# Design review: a nanobody against bacterial glutaredoxin

The starting design is a 119-residue nanobody (VHH) that lays its CDR3 along an exposed strand of a bacterial glutaredoxin. All structures and binding changes here are computer predictions, not measurements.

Target sequence: MNMTLYHLPGCPYCARAIAKIDELELRDQVEFIAVPRPHEERAELAEITGGPVGVPTLVCRACKSEHVISDDDDAIIAHLEEKFKK

Starting nanobody: QVQLVESGGGLVQAGGSLRLSCGASGTISSFYNTGWYRQASGKQRELVASIYNDGITNYADSVKGRFTISRDNAKNTVYLQMNSLKPEDTAVYYCKAILRRGTVSDIYWGQGTQVTVSS

Here is the predicted structure of the unmutated complex.
Amino acid sequence: MNMTLYHLPGCPYCARAIAKIDELELRDQVEFIAVPRPHEERAELAEITGGPVGVPTLVCRACKSEHVISDDDDAIIAHLEEKFKK
Amino acid sequence: QVQLVESGGGLVQAGGSLRLSCGASGTISSFYNTGWYRQASGKQRELVASIYNDGITNYADSVKGRFTISRDNAKNTVYLQMNSLKPEDTAVYYCKAILRRGTVSDIYWGQGTQVTVSS
Repeated sequence: MNMTLYHLPGCPYCARAIAKIDELELRDQVEFIAVPRPHEERAELAEITGGPVGVPTLVCRACKSEHVISDDDDAIIAHLEEKFKK
Repeated sequence: QVQLVESGGGLVQAGGSLRLSCGASGTISSFYNTGWYRQASGKQRELVASIYNDGITNYADSVKGRFTISRDNAKNTVYLQMNSLKPEDTAVYYCKAILRRGTVSDIYWGQGTQVTVSS
């Protein structure tokens, strides 16, 4: 999988990011990981980011580095459009 | 583009010491977090130690008191001093750097250096 989206079901900001993934037909490149609702239980996400555990968080490995966009649906959408627009 | 180069790995007897170095092509004082991860054969990569831009450090429980992470801005290098080494410390050790600008981060990894601790 080239990308991972950490999300919380029912979160409207996460839904915006998912809708963009669907619009760009990227589901087969994205692993979706639902995070626990309590922030203190998000140890995997904290380790990846070095601290921040807000969602949606996108990890994009289709770049030369691992590109991480933490807790910013607008920035995630912009990144997906820049990287994968038709 | 940041490049990270690890050095200092090797074969050492249990109870011995090694110092790993991670040199960076960018300025290490600008990194949000720099750290060391390790991956033993057949295991997932795990955090060993990290140091934040403000100097705060974090250690895995299994290495506390034995390993020390430090940063030398003049040499643009992050170090992992590993003392009292045990066979279970055997792994490939990777340097990781996190550059952060607002909510966007780029994560860079080195190619790894092998550490082998013989009993």

Numbering is sequential along each chain. Binder residues T103, S105 and I107 pair backbone to backbone with target residues S70, V68 and E66, respectively. Beside this strand, the target presents the end of a helix (E47 to T49) and a loop (G50 to P52), met by binder residues Y32, Y37, Y52, K96 and R100.

Every swap is in the binder, and each variant is compared with the baseline, the best design up to that point.

## 1. Y52->H + Y108->N

This pair is predicted to weaken the interaction greatly. In the baseline, CDR2 residue Y52 hydrogen-bonds to the backbone of target G50, and CDR3 residue Y108 rests against target S65. Both replacements are shorter and may fall short of those partners, but the variant has no reliable placement on the target, so neither can be singled out.

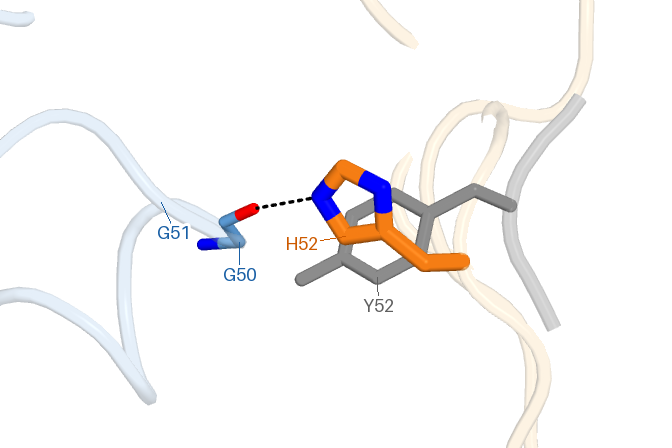
Y52->H near target G50 and G51, with the old side chain in gray, the new one in orange and target residues in blue. Each close-up shows one of several predicted models, with close polar atoms joined by dashes; the text goes by what most predictions agree on, which may be fewer bonds.

## 2. I98->L + T103->I

The binding outlook for this variant is likely strongly negative. Binder I98 grazes target I48, T49 and G50, while T103 packs and hydrogen-bonds against target D72. Leucine shifts the branching at 98, and isoleucine puts hydrocarbon beside an acid in place of a hydroxyl. Either could matter, as the complex no longer models with confidence.

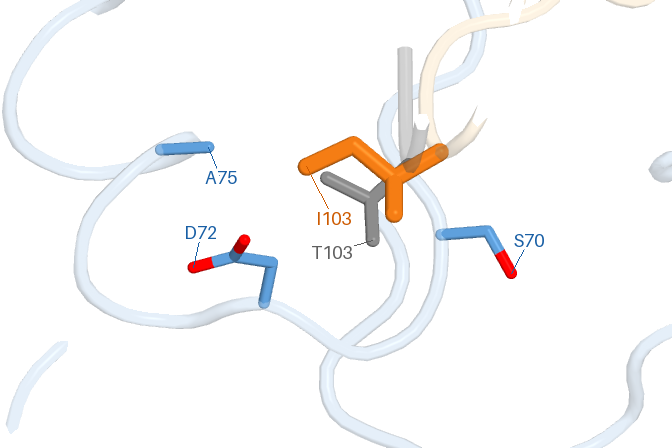
T103->I beside target S70, D72 and A75.

## 3. S105->W + D106->Y

The predicted consequence for complex formation is a large loss. Binder S105 pairs with the backbone of target V68, and D106 hydrogen-bonds to target H67. Adjacent bulky rings might crowd the strand pairing, and tyrosine removes the carboxylate next to the histidine. With no dependable pose, these explanations cannot be separated.

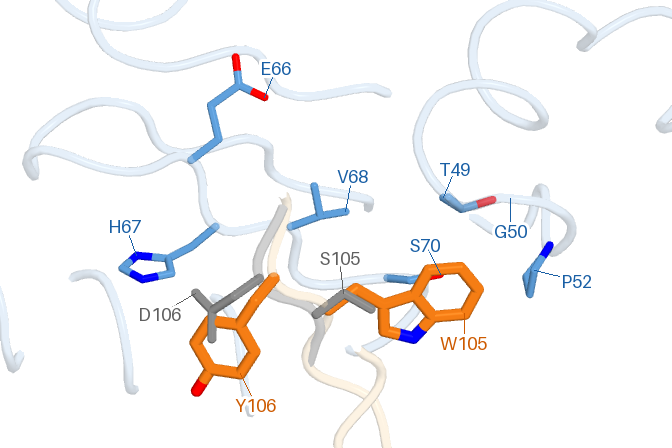
S105->W + D106->Y among target T49, P52, H67, V68 and S70.

## 4. I98->T

With this swap alone, predicted binding suffers badly. Binder I98 only brushes target I48 to G50, yet the smaller, more polar threonine leaves no credible docked arrangement. So light a contact does not explain the loss. Isoleucine may help support CDR3 or shield the end of the target helix from water.

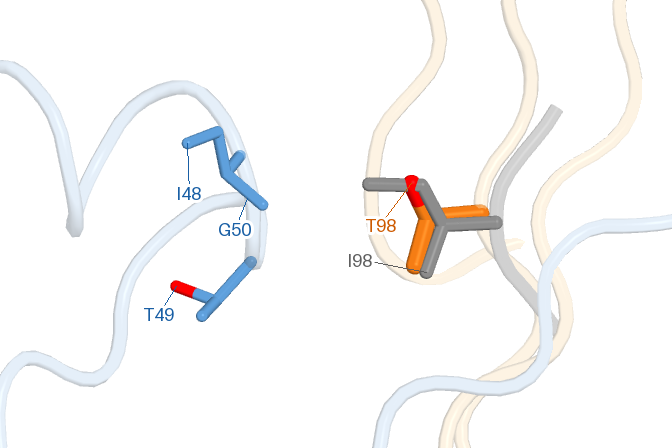
I98->T opposite target I48, T49 and G50.

## 5. S105->F

Once this swap is made, the binder is predicted to grip the target much more tightly. Serine offers only its backbone pairing with target V68. Phenylalanine keeps that pairing and packs against target T49, P52 and S70, apparently covering a patch between helix, loop and strand that serine leaves open.

Binder R100 loses its packing on target P52, and binder V104 loses target H67 and I69, but the ring seems to more than compensate. This variant becomes the baseline.

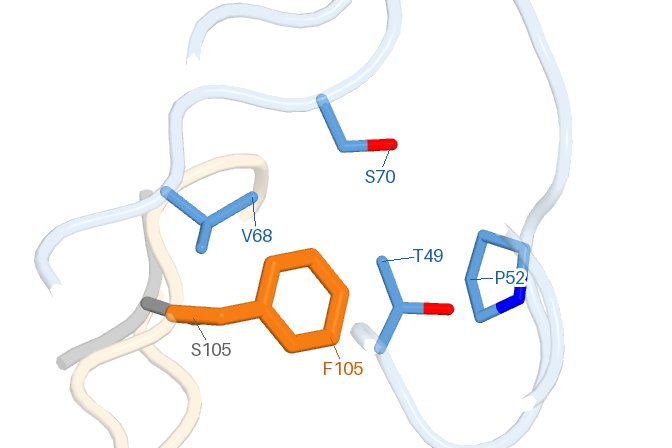
S105->F with target T49, P52, V68 and S70.

## 6. Y32->F + R100->K

Together these swaps greatly weaken the modelled interaction. In the current baseline, CDR1 residue Y32 both packs on target G50 and hydrogen-bonds to its backbone. Phenylalanine keeps the packing but lacks the hydroxyl for the bond. Lysine at 100 retains the charge while losing arginine's faint touch on target P52. The missing hydroxyl is a plausible cause, though it is not tested alone.

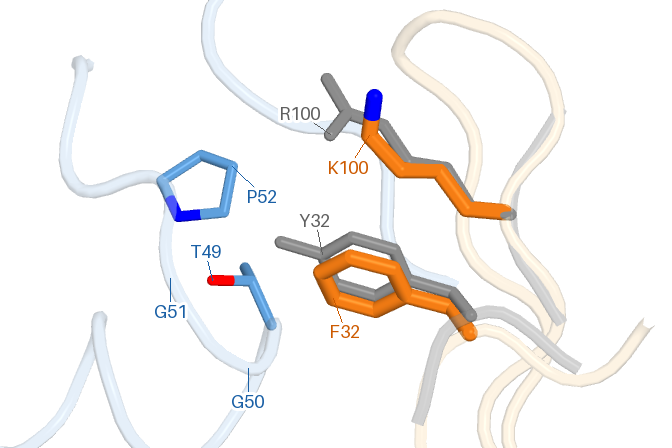
Y32->F + R100->K around target T49, G50, G51 and P52.

## 7. F105->D + I107->L

The predicted outlook for binding is sharply negative. Aspartate puts a small charged group where the ring of binder F105 covers target T49, P52 and S70. Leucine reshapes binder I107, which packs on target I48 and V68. Burying a charge looks the more costly change, but there is no trustworthy pose to check that against.

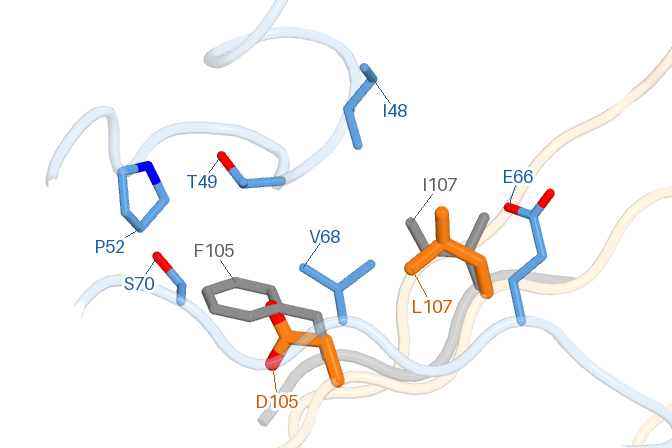
F105->D + I107->L facing target I48, T49, P52, E66, V68 and S70.

## 8. N33->Q + T103->R

For complex formation, the prediction is a clear gain. Arginine at binder 103 keeps the backbone pairing with target S70 and the packing on D72. It trades threonine's hydrogen bond to target D72 for one to the backbone of D71, and its positive charge should suit this acidic loop.

In CDR1, N33 has no steady contact, while glutamine just reaches target G50. Arginine looks the likelier contributor, but neither swap is isolated. Both enter the baseline.

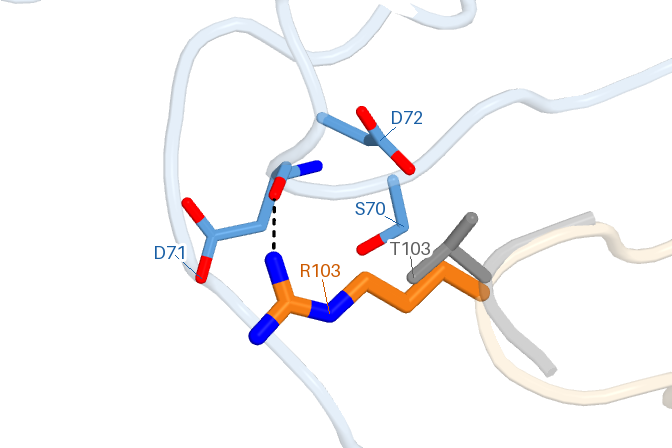
T103->R alongside target S70, D71 and D72.

## 9. R103->Y + Y108->N

Modelled binding suffers heavily with this pair. Tyrosine at binder 103 still pairs with target S70 and packs on D72, but the positive charge and the hydrogen bond to target D71 are gone. Asparagine at 108 only skims target K64 and S65, where tyrosine packs on S65. Both changes could contribute.

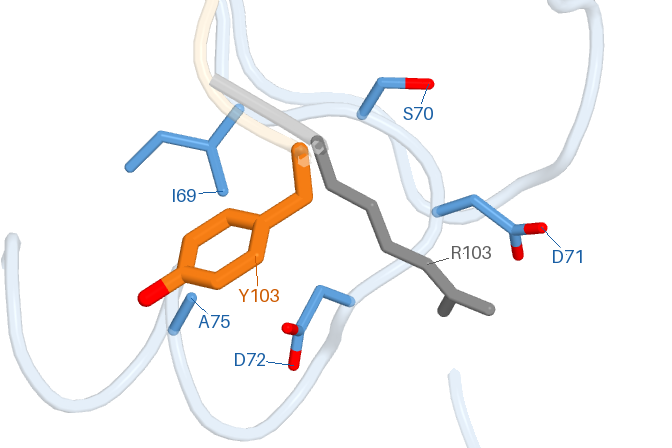
R103->Y near target I69, S70, D71 and D72.

## 10. R103->L + Y108->M

With these swaps, the binder is expected to hold the target far more loosely. Methionine at 108 preserves the packing on target S65. Leucine at 103 retains the contacts with target S70 and D72 but loses the bond to D71. That loss is shared with variant 9, suggesting that arginine's polar tip matters, although both variants also remove the binder's Y108 ring.

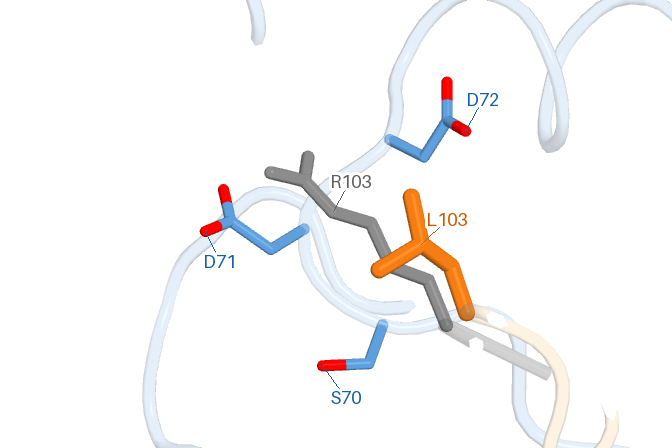
R103->L next to target S70, D71 and D72.

## 11. R101->E

This swap leaves the predicted interaction essentially alone. Neither arginine nor glutamate at this CDR3 position makes steady contact with the target, which probably explains why reversing the charge matters so little. The baseline keeps R101.

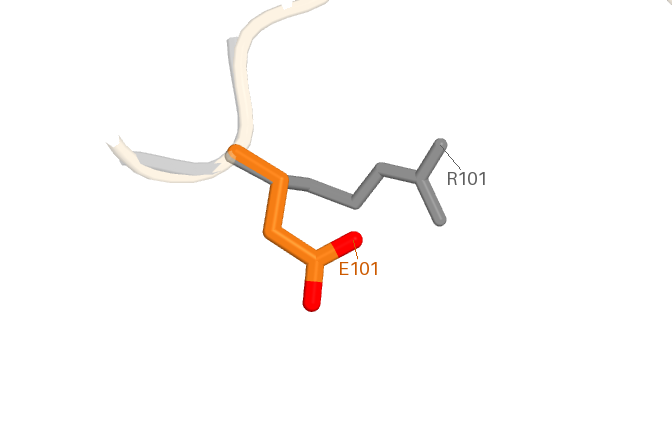
R101->E, with no target residue close enough to be drawn.

## 12. F105->I

The binding outlook here is likely much poorer. Isoleucine keeps the backbone pairing with target V68 and packs on V68 and T49, but misses target P52 and S70. Framework residue Y37 of the binder also loses its packing on target E47. Hydrophobicity alone seems insufficient at 105, where phenylalanine's flat ring spans more of the patch.

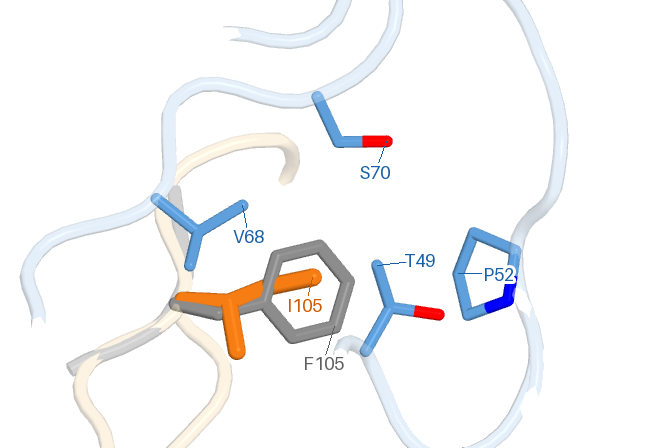
F105->I with target T49, P52, V68 and S70.

## 13. I107->N

The computed effect on complex formation is a clear gain. In the baseline, binder I107 packs on target I48 and pairs with the backbone of E66. Asparagine keeps the pairing, hydrogen-bonds to the backbone of target I48, and adds a hydrogen bond and packing with E66.

A short amide apparently serves this spot better than hydrocarbon, probably by satisfying polar groups on both the helix end and the strand. N107 joins the baseline.

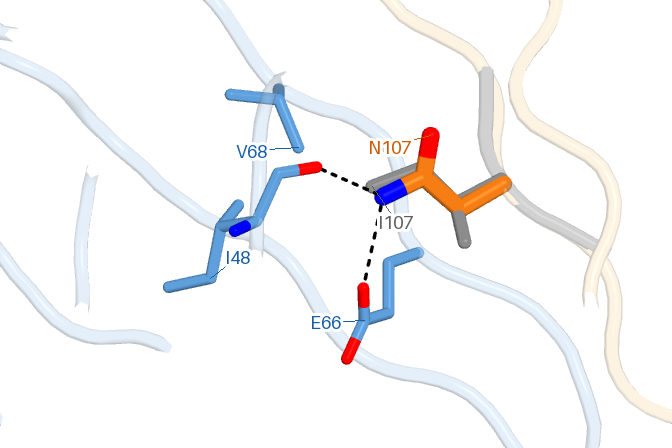
I107->N amid target I48, E66 and V68.

## 14. N107->Q

Predicted binding falls steeply with this swap. Glutamine keeps the backbone pairing with target E66 and packs on I48 and V68, but loses asparagine's other hydrogen bonds to I48 and E66. Elsewhere, binder I98 loses its packing on target T49, and binder W109 loses its backbone pairing with target K64. The extra methylene seems to misplace the amide and disturb its surroundings.

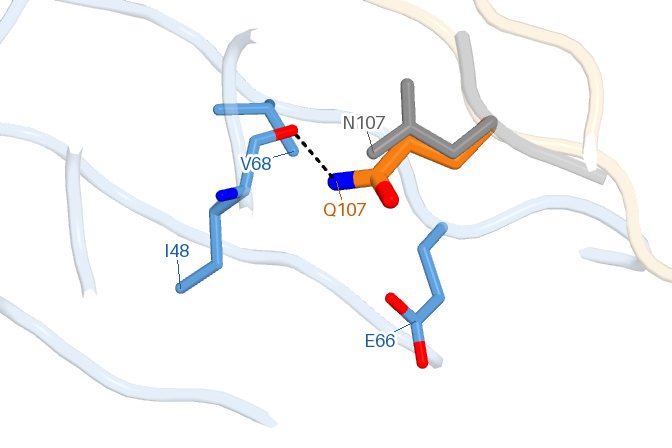
N107->Q amid target I48, E66 and V68.

## 15. Y52->R + I98->V

Once these swaps are made, the modelled grip is much looser. Binder Y52 packs and hydrogen-bonds at target G50, which arginine scarcely reaches. Valine at 98 only grazes target I48 and T49, where isoleucine packs on T49.

Binder D106 gains a hydrogen bond to target S65, but binder W109 loses its pairing with target K64. Both swaps thin the contact around the helix end, so either may be responsible.

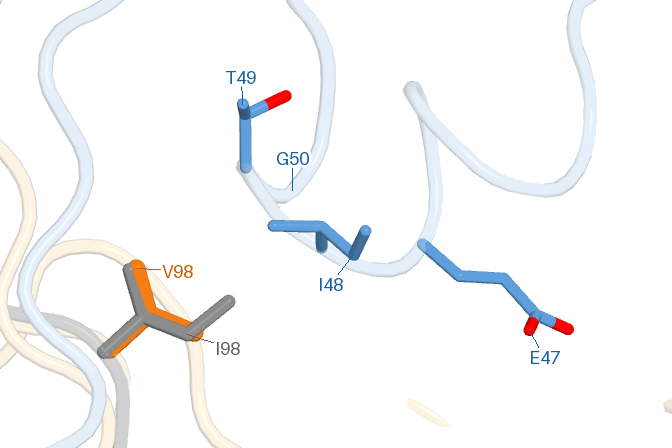
I98->V opposite target E47, I48, T49 and G50.

## 16. K96->I

This swap is predicted to weaken the interaction severely. Binder K96, at the base of CDR3, hydrogen-bonds to the backbone of target E47. A lysine amine suits the exposed carbonyls at a helix's C-terminal end, especially near a glutamate. Isoleucine offers neither donor nor charge, which may be why no convincing complex emerges.

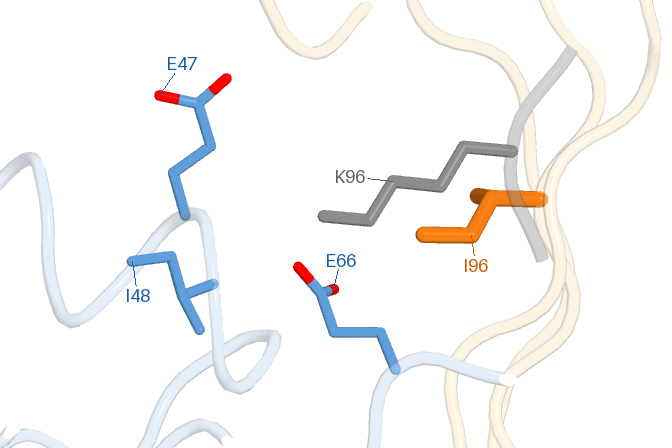
K96->I near target E47, I48 and E66.

## 17. R100->I

The predicted binding outlook is strongly negative. Binder R100 makes only glancing contact with target P52, and isoleucine makes no steady contact. That small difference does not explain the outcome. An effect on CDR3 shape is possible, and the result raises the possibility that R100->K contributes in variant 6.

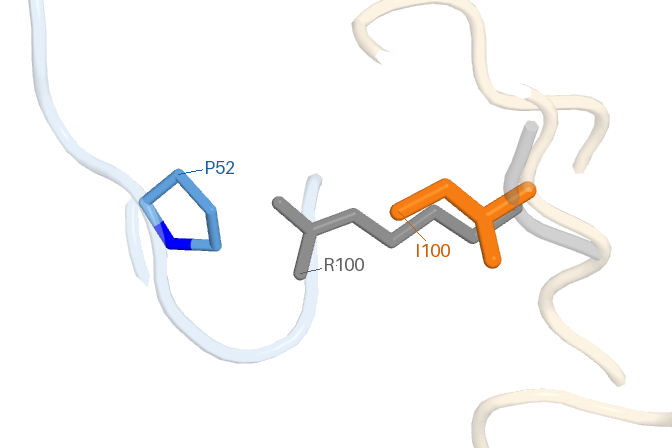
R100->I near target P52.

## The best design

The best design is variant 13, carrying N33->Q + T103->R + S105->F + I107->N. Its interface is modelled with confidence, and its predicted binding is far better than that of the start.

Final nanobody: QVQLVESGGGLVQAGGSLRLSCGASGTISSFYQTGWYRQASGKQRELVASIYNDGITNYADSVKGRFTISRDNAKNTVYLQMNSLKPEDTAVYYCKAILRRGRVFDNYWGQGTQVTVSS

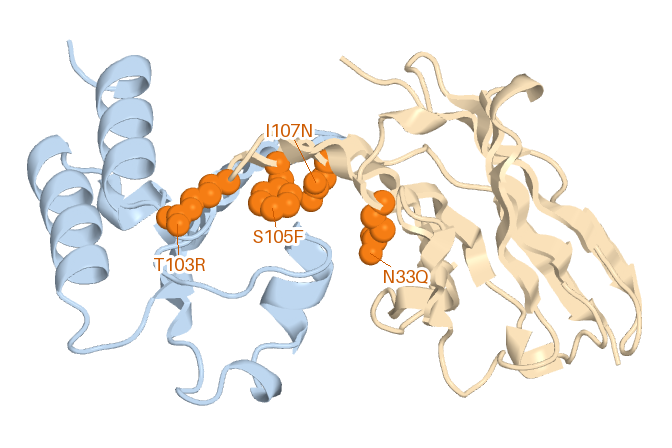
The whole final complex, with the target in pale blue, the binder in pale orange and the side chains that differ from the start as orange spheres.

## What this target wants

The predictions favor a binder that pairs with the target's exposed strand, using positions 103, 105, 107 and 109 against target S70, V68, E66 and K64. The best-supported side-chain choices are phenylalanine at 105, spanning target T49, P52, V68 and S70, and asparagine at 107, bridging target I48 and E66. Arginine at 103 appears to suit target D71 and D72, though its gain comes together with Q33.

At the target's helix end and loop, the predictions favor lysine at binder 96 for the E47 backbone and isoleucine at 98 against T49. Tyrosines at binder 32 and 52, bonding to the target G50 backbone, and at 108, against target S65, look worth keeping, as does D106 for target H67, although these are changed only in pairs. Binder Q111 adds contact with target K64.

The predictions argue against isoleucine at binder 96, 100 or 105, threonine at 98 and glutamine at 107. Sparse contact is no assurance that a position is free: binder 101 tolerates a charge reversal, yet 98 and 100 are sensitive despite touching the target only lightly.